Interviewer: How does a small helical protein hold on to a surface where greasy side chains lie among charges and exposed backbone? That is the problem posed by this site on a CGGC domain-containing protein from Clostridium sp.

The target sequence, possibly one domain of the protein: MKNIGIMVCNKVSYICTGSGCFNAFNNKKKAFEIYKEEEVSLGGFFHCNGCGKEHEGELVDKLKVLKKKDVEVIHMALCIDVECSNSERLEKIITDNGFLIVRGTH

The starting binder, with 66 residues: SDLDRMVSALQSLIDATPDARVRERARVQLAELREKLARMKREGASEAEMSAFRGELNRVVASLPN

Designer: It has to cover the greasy parts while giving nearby polar groups a partner. The binder's first and third helices lie around the target's strand residue Leu100, with the target's loop residues Ile34 and Glu72 and helical Thr95 and Asp96 flanking it. Every structure and outcome here is computed, and nothing is measured. Each mutant is compared with the incumbent, the best binder so far.

Interviewer: In the first helix, Ala9 rests against the target's Glu72 and Leu100. What does threonine in its place do to binding?

Designer: It strengthens predicted binding, and this mutant becomes the incumbent. Thr9 hydrogen-bonds to Glu72 and still meets Leu100, though the binder's Leu13 loosens from the target's Ile34. A hydroxyl and a methyl probably suit this border between polar and greasy surface.

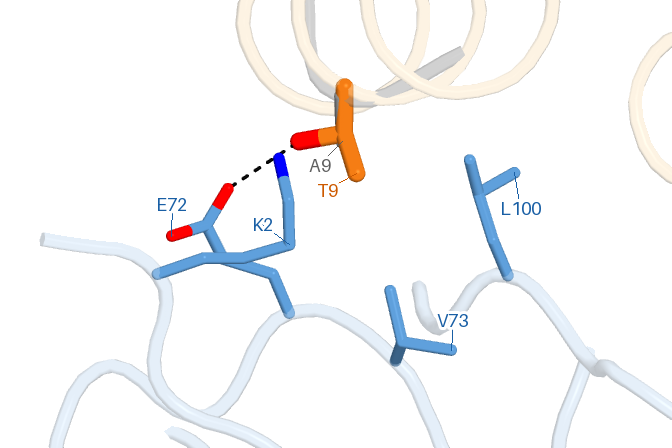
Threonine in place of Ala9, with the old side chain gray, the new one orange, and the target's Glu72 and Leu100 blue. In every panel, a dashed line is a polar contact in that particular model; the text goes by what most predictions agree on, which may be fewer bonds.

Interviewer: Neighboring Leu10 only grazes the target's Leu100. Would phenylalanine there bind weaker or stronger?

Designer: Much weaker, the prediction says. No reliable bound arrangement emerges. Perhaps the ring disturbs the packing of the binder's own helices.

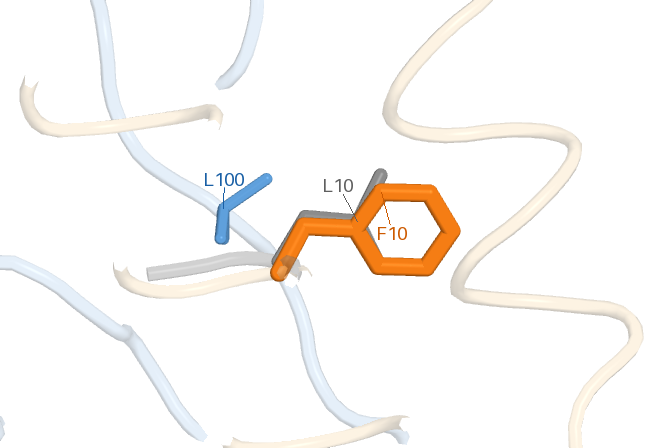
Phenylalanine in place of Leu10, beside the target's Leu100.

Interviewer: Met6 lies against the target's Gly98 and Leu100, while Leu57, in the third helix, brushes Leu100. Do isoleucine in place of Met6 and valine in place of Leu57 improve binding?

Designer: No, predicted binding declines sharply, and the binder has no settled position. Both new side chains branch close to the backbone and may fit poorly, but their effects can't be separated.

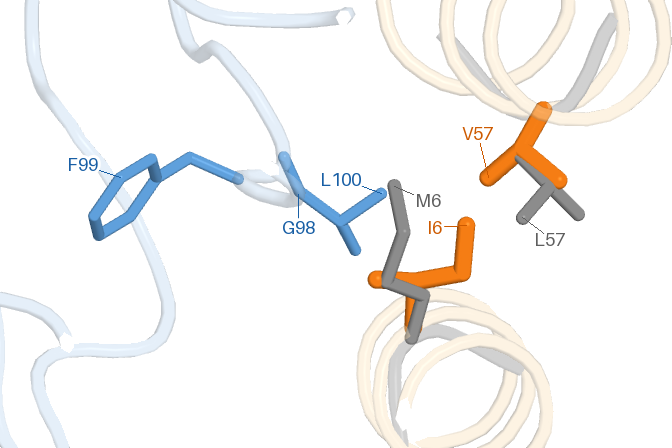
Isoleucine at 6 and valine at 57, overlaid on the incumbent's pose near the target's Gly98 and Leu100.

Interviewer: Val61, in the third helix, sits on the target's Leu100. Would isoleucine help or hurt?

Designer: Hurt, badly, in the model. Ile61 reaches the target's Ile101 and Val102 as well, while the binder's Arg54 loses the target's Asp96. The contacts don't explain so large a drop.

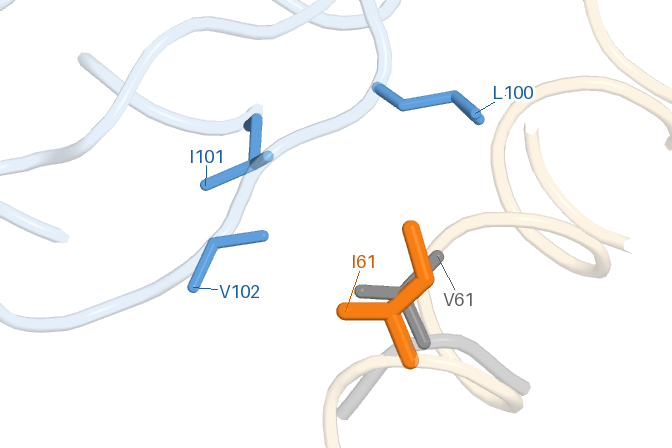
Isoleucine in place of Val61, with the target's Leu100, Ile101 and Val102.

Interviewer: Arg5 forms a salt bridge with the target's Asp70, Leu13 skims the patch around its Ile34, and Arg54 leans on its Thr95 and Asp96. Does it hurt to put tyrosine at 5, isoleucine at 13 and leucine at 54?

Designer: Yes, predicted binding suffers greatly. The binder shifts, bringing Tyr5 to the target's Lys2 and Glu72, Ile13 to Ile34 and Val102, and Leu54 to Gly98 and Phe99. Salt bridges and the Thr9 hydrogen bond vanish, and the binder's Asp2 approaches the like-charged Glu72. Those polar costs probably outweigh the new packing.

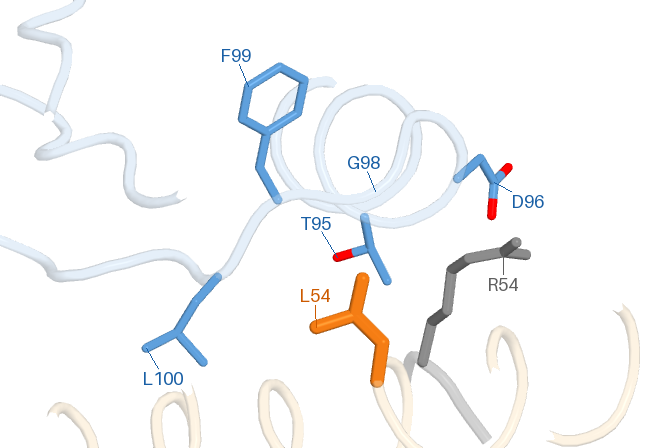
Leucine in place of Arg54, with the target's Thr95, Asp96, Gly98 and Phe99.

Interviewer: Suppose I introduce lysine in place of that same Arg54, and alanine in place of Gly55, which hardly meets the target's Thr95. What happens?

Designer: Predicted binding increases, and both substitutions carry forward. Lys54 keeps the old contacts and adds a hydrogen bond to the backbone of the target's Asp96. Ala55 remains marginal but may steady the helix. Either could be responsible.

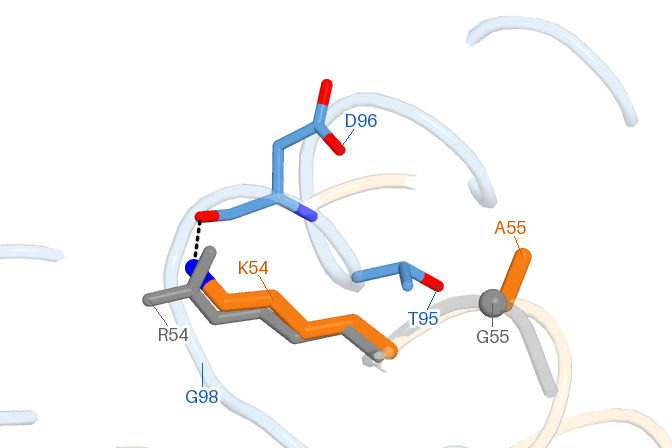
Lysine at 54 and alanine at 55, near the target's Thr95 and Asp96.

Interviewer: Thr9 bonds to the target's Glu72, Glu56 has no lasting contact, and Val61 touches its Leu100. What do alanine at 9, aspartate at 56 and phenylalanine at 61 do?

Designer: They weaken predicted binding. Phe61 spreads across the target's Ile34, Val73 and Leu100 through Val102, and Asp56 stays uninvolved. However, Ala9 cannot hydrogen-bond, and the binder's Met6 leaves Leu100. The broader greasy contact apparently fails to cover the losses.

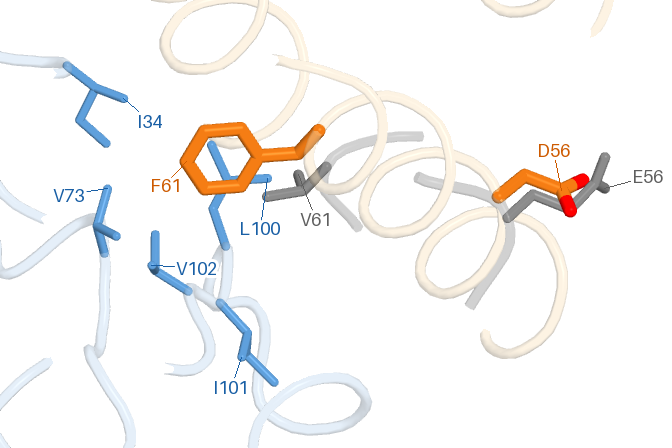
Phenylalanine at 61 and aspartate at 56, with the target's Ile34, Val73 and Leu100 through Val102.

Interviewer: Leu13 and Ala16 both lightly touch the target's Ile34. With valine at 13 and glutamate at 16, is binding weaker or stronger?

Designer: Most likely far weaker, as the model finds no convincing complex. Valine shortens a greasy side chain, and glutamate may be repelled by the target's Glu37 and Glu38.

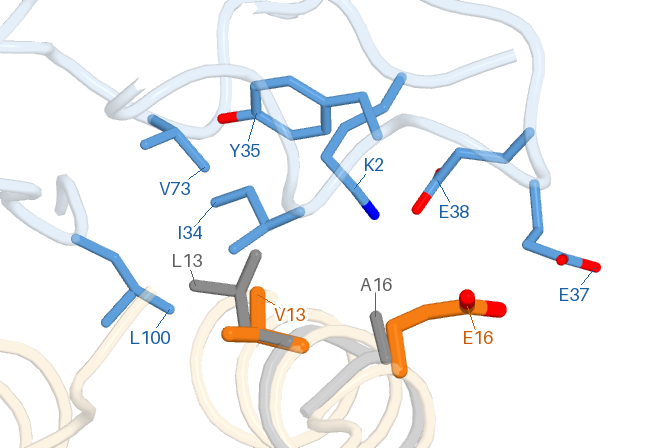
Valine at 13 and glutamate at 16, overlaid on the incumbent's pose near the target's Ile34, Glu37 and Glu38.

Interviewer: Val61 rests on the target's Leu100, and terminal Asn66 bonds to the backbone of its Arg103. Do tryptophan at 61 and glutamate at 66 improve binding?

Designer: No, predicted binding falls steeply, leaving no dependable pose. Tryptophan may be too bulky here, though the glutamate could contribute.

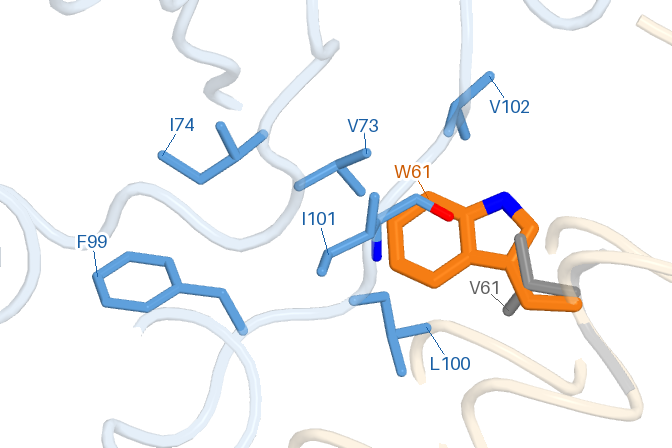
Tryptophan in place of Val61, overlaid on the incumbent's pose near the target's Leu100 through Val102.

Interviewer: Asp2 pairs with the target's Lys67, and Leu57 grazes its Leu100. Asn58 hydrogen-bonds to its Thr95 and the backbone of Phe99 and Ile101. Would leucine at 2 with tyrosines at 57 and 58 help or hurt?

Designer: Hurt, severely, by prediction, and the placement becomes uncertain. Asparagine's amide can both donate and accept hydrogen bonds along a strand edge, a fit tyrosine is unlikely to copy. The other substitutions may share the blame.

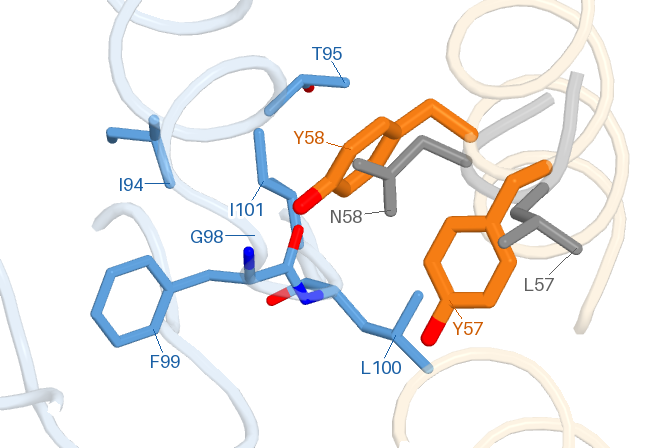
Tyrosines at 57 and 58, overlaid on the incumbent's pose near the target's Thr95, Phe99 and Ile101.

Interviewer: Thr9 bridges the target's Glu72 and Leu100. Does asparagine in its place hurt?

Designer: Yes, modelled binding drops a long way. Yet Asn9 keeps the hydrogen bond and touches both residues, so the contacts don't account for it. Possibly its amide is too polar to sit against Leu100.

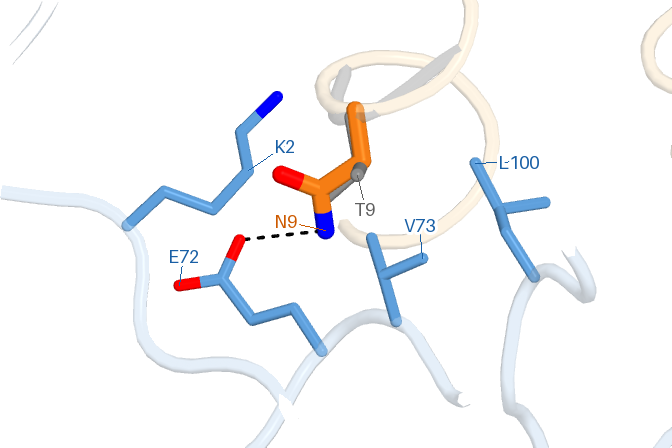
Asparagine in place of Thr9, with the target's Glu72 and Leu100.

Interviewer: Asp2 has its salt bridge to the target's Lys67, Lys54 bonds to its Asp96, and Pro65 makes no consistent contact. What if I introduce glutamine at 2, glycine at 54 and phenylalanine at 65?

Designer: Binding is expected to increase, and this is the new incumbent. Gln2 bonds to the backbone of Asp96, as Lys54 did, and meets the target's Gly98. Gly54 contributes little contact, while Phe65 covers the target's Ala31, Ile34 and Val102. The binder's Leu13 gains the target's Lys2 and Ile34, although Asn66 loses its bond. Covering that greasy patch plausibly helps, but no substitution can be credited alone.

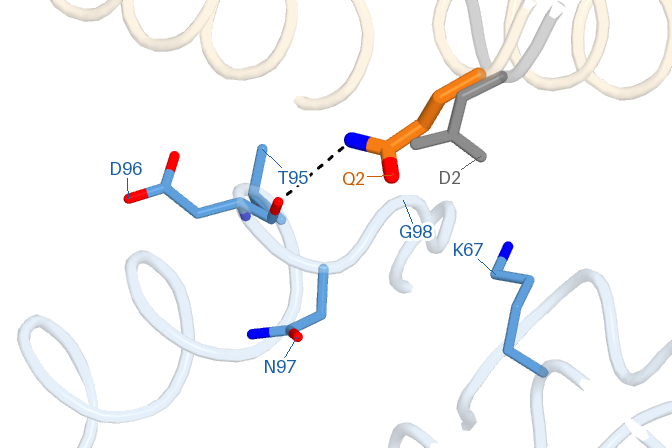
Glutamine in place of Asp2, with the target's Lys67, Asp96 and Gly98.

Interviewer: Gln2 now holds the target's Asp96, Thr9 its Glu72, and Phe65 that patch. What do asparagine at 2, alanine at 9 and leucine at 65 do?

Designer: They greatly weaken predicted binding, and no trustworthy pose remains. Each side chain shrinks, so several contacts may fall out of reach together.

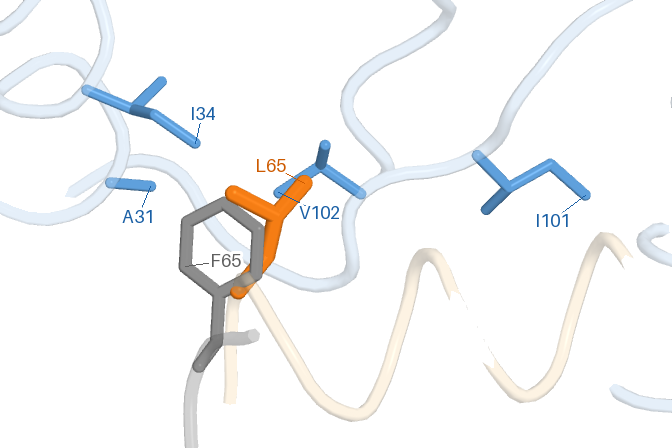
Leucine in place of Phe65, overlaid on the incumbent's pose near the target's Ala31, Ile34 and Val102.

Interviewer: Gly54 scarcely touches the target's Thr95. Would proline there bind weaker or stronger?

Designer: Far weaker, computationally. Pro54 is just as peripheral, but the binder's Gln2 and Ser51 lose their hydrogen bonds to the target's Asp96, and Ser51 also loses the target's Lys92. Proline lacks a backbone NH and probably distorts the third helix.

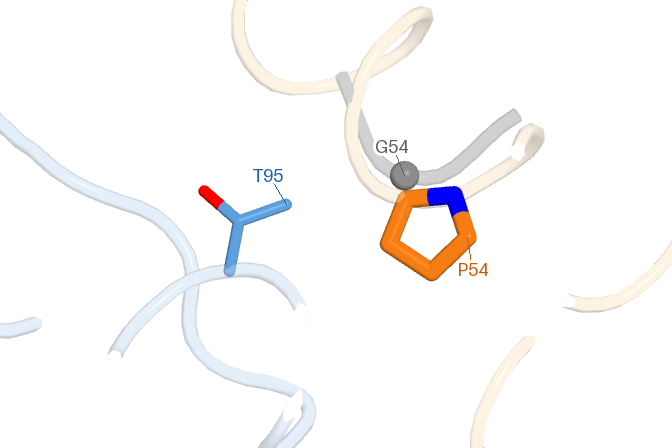
Proline in place of Gly54, beside the target's Thr95.

Interviewer: Met6 covers the target's Gly98 and Leu100, and Asn58 bonds along that strand. Do glutamine at 6 and tyrosine at 58 improve binding?

Designer: No, predicted binding declines heavily, with no clear docking. Presumably a greasy contact and a hydrogen-bond network both suffer, in unknown proportions.

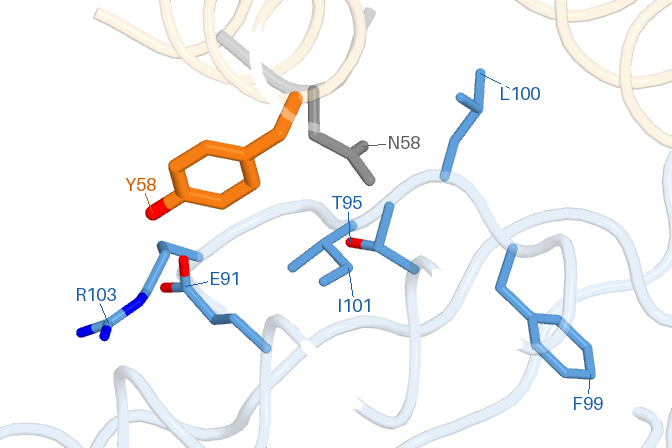
Tyrosine in place of Asn58, overlaid on the incumbent's pose near the target's Thr95, Phe99 and Ile101.

Interviewer: Leu10 makes only glancing contact with the target's Leu100. Would arginine help or hurt?

Designer: Hurt, greatly, in the prediction, which cannot place the binder reliably. Since phenylalanine also fares badly, leucine probably fills a snug, greasy space that tolerates neither a ring nor a charge.

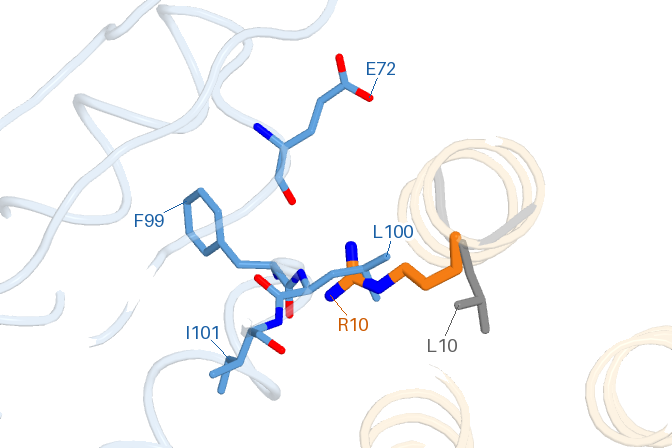
Arginine in place of Leu10, overlaid on the incumbent's pose near the target's Glu72 and Leu100.

Interviewer: Gln2, Thr9 and Phe65 meet the target's Asp96, Glu72 and Ile34 patch, respectively. Does restoring aspartate at 2, alanine at 9 and proline at 65 hurt?

Designer: Yes, it hurts predicted binding. Asp2 regains the target's Lys67, but Ala9 only packs and Pro65 just brushes Ile34. Hydrogen bonds gained by the binder's Arg5 and Ser12 don't appear to compensate. Gly54 stays, so the three replaced residues seem valuable as a set.

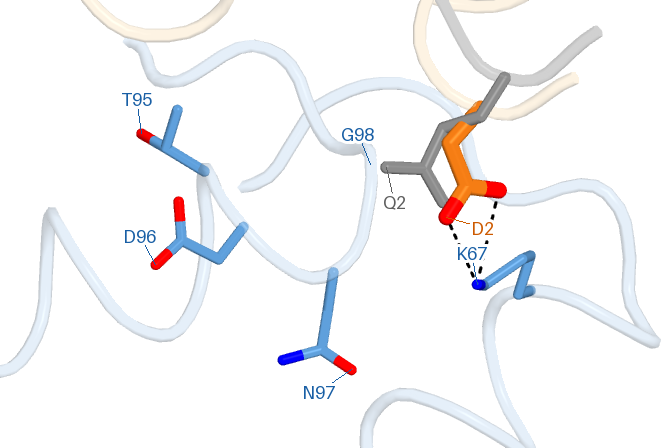
Aspartate in place of Gln2, with the target's Lys67, Asp96 and Gly98.

Interviewer: Leu10 skirts the target's Leu100, and Val61 presses on it. Say I introduce arginine at 10 and tyrosine at 61. What happens?

Designer: Predicted binding decreases sharply, without a credible complex. Arg10 does that by itself, so this says little about tyrosine.

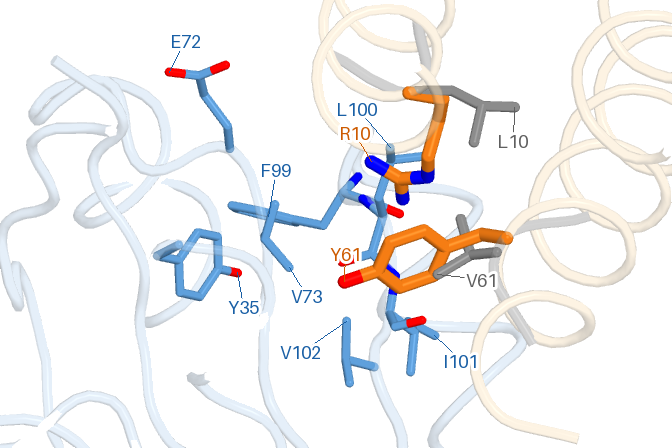
Tyrosine at 61 and arginine at 10, overlaid on the incumbent's pose around the target's Leu100.

Interviewer: Leu13 touches the target's Lys2 and Ile34, Ser51 bonds to its Lys92 and Asp96, and Phe65 covers its Ala31, Ile34 and Val102. What do valine at 13, threonine at 51 and leucine at 65 do?

Designer: They weaken predicted binding a great deal. Val13 keeps its partners, but Thr51 merely touches Lys92 and Leu65 misses Val102. The binder's Asn58 also loses its bond to the target's Phe99 backbone. Together these suggest a less well seated third helix.

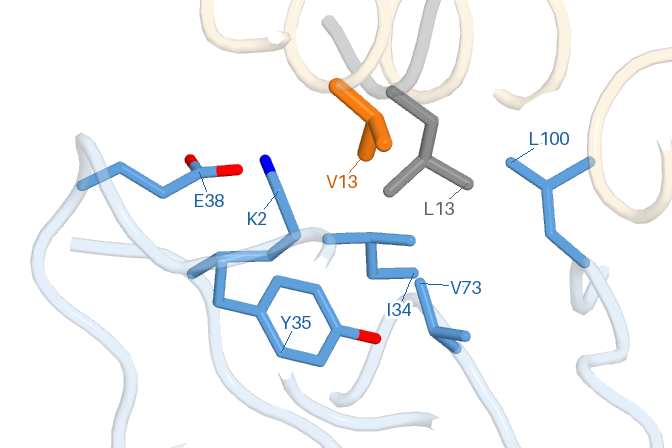
Valine in place of Leu13, with the target's Lys2 and Ile34.

Interviewer: Which design comes out best overall?

Designer: The mutant carrying Gln2, Thr9, Gly54, Ala55 and Phe65. It is predicted to bind far better than the start, with a confidently modelled interface.

Its sequence: SQLDRMVSTLQSLIDATPDARVRERARVQLAELREKLARMKREGASEAEMSAFGAELNRVVASLFN

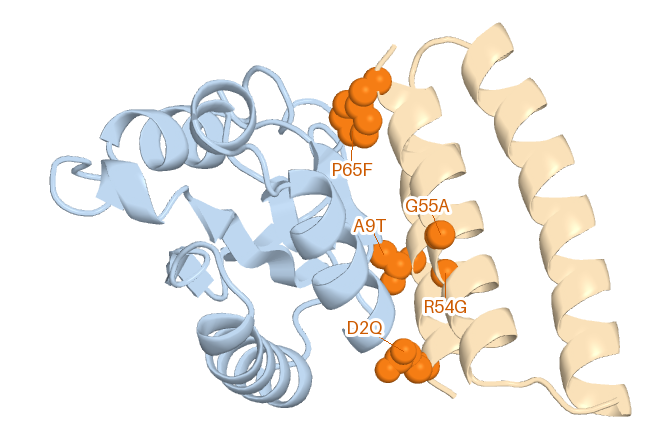
The final complex, target pale blue and binder pale orange, with side chains that differ from the start as orange spheres.

Interviewer: What does this target want from a binder?

Designer: The predictions favor moderately sized greasy side chains around the target's Leu100, namely the binder's Met6, Leu10 and Val61, with Leu13 and an aromatic Phe65 over the target's Ile34 patch. Around these they favor neutral hydrogen-bonding residues: Thr9 for the target's Glu72, Asn58 for its Thr95 and strand backbone, Gln2 and Ser51 for its Asp96, and Ser12 for its Lys2. Thr9 has the clearest individual support, while Gln2 and Phe65 are supported only in combination.

They disfavor a ring or positive charge at binder position 10, asparagine at 9 and proline at 54. No mutant that enlarges Val61 or replaces Asn58 comes out ahead, and extra contacts alone do not promise better predicted binding.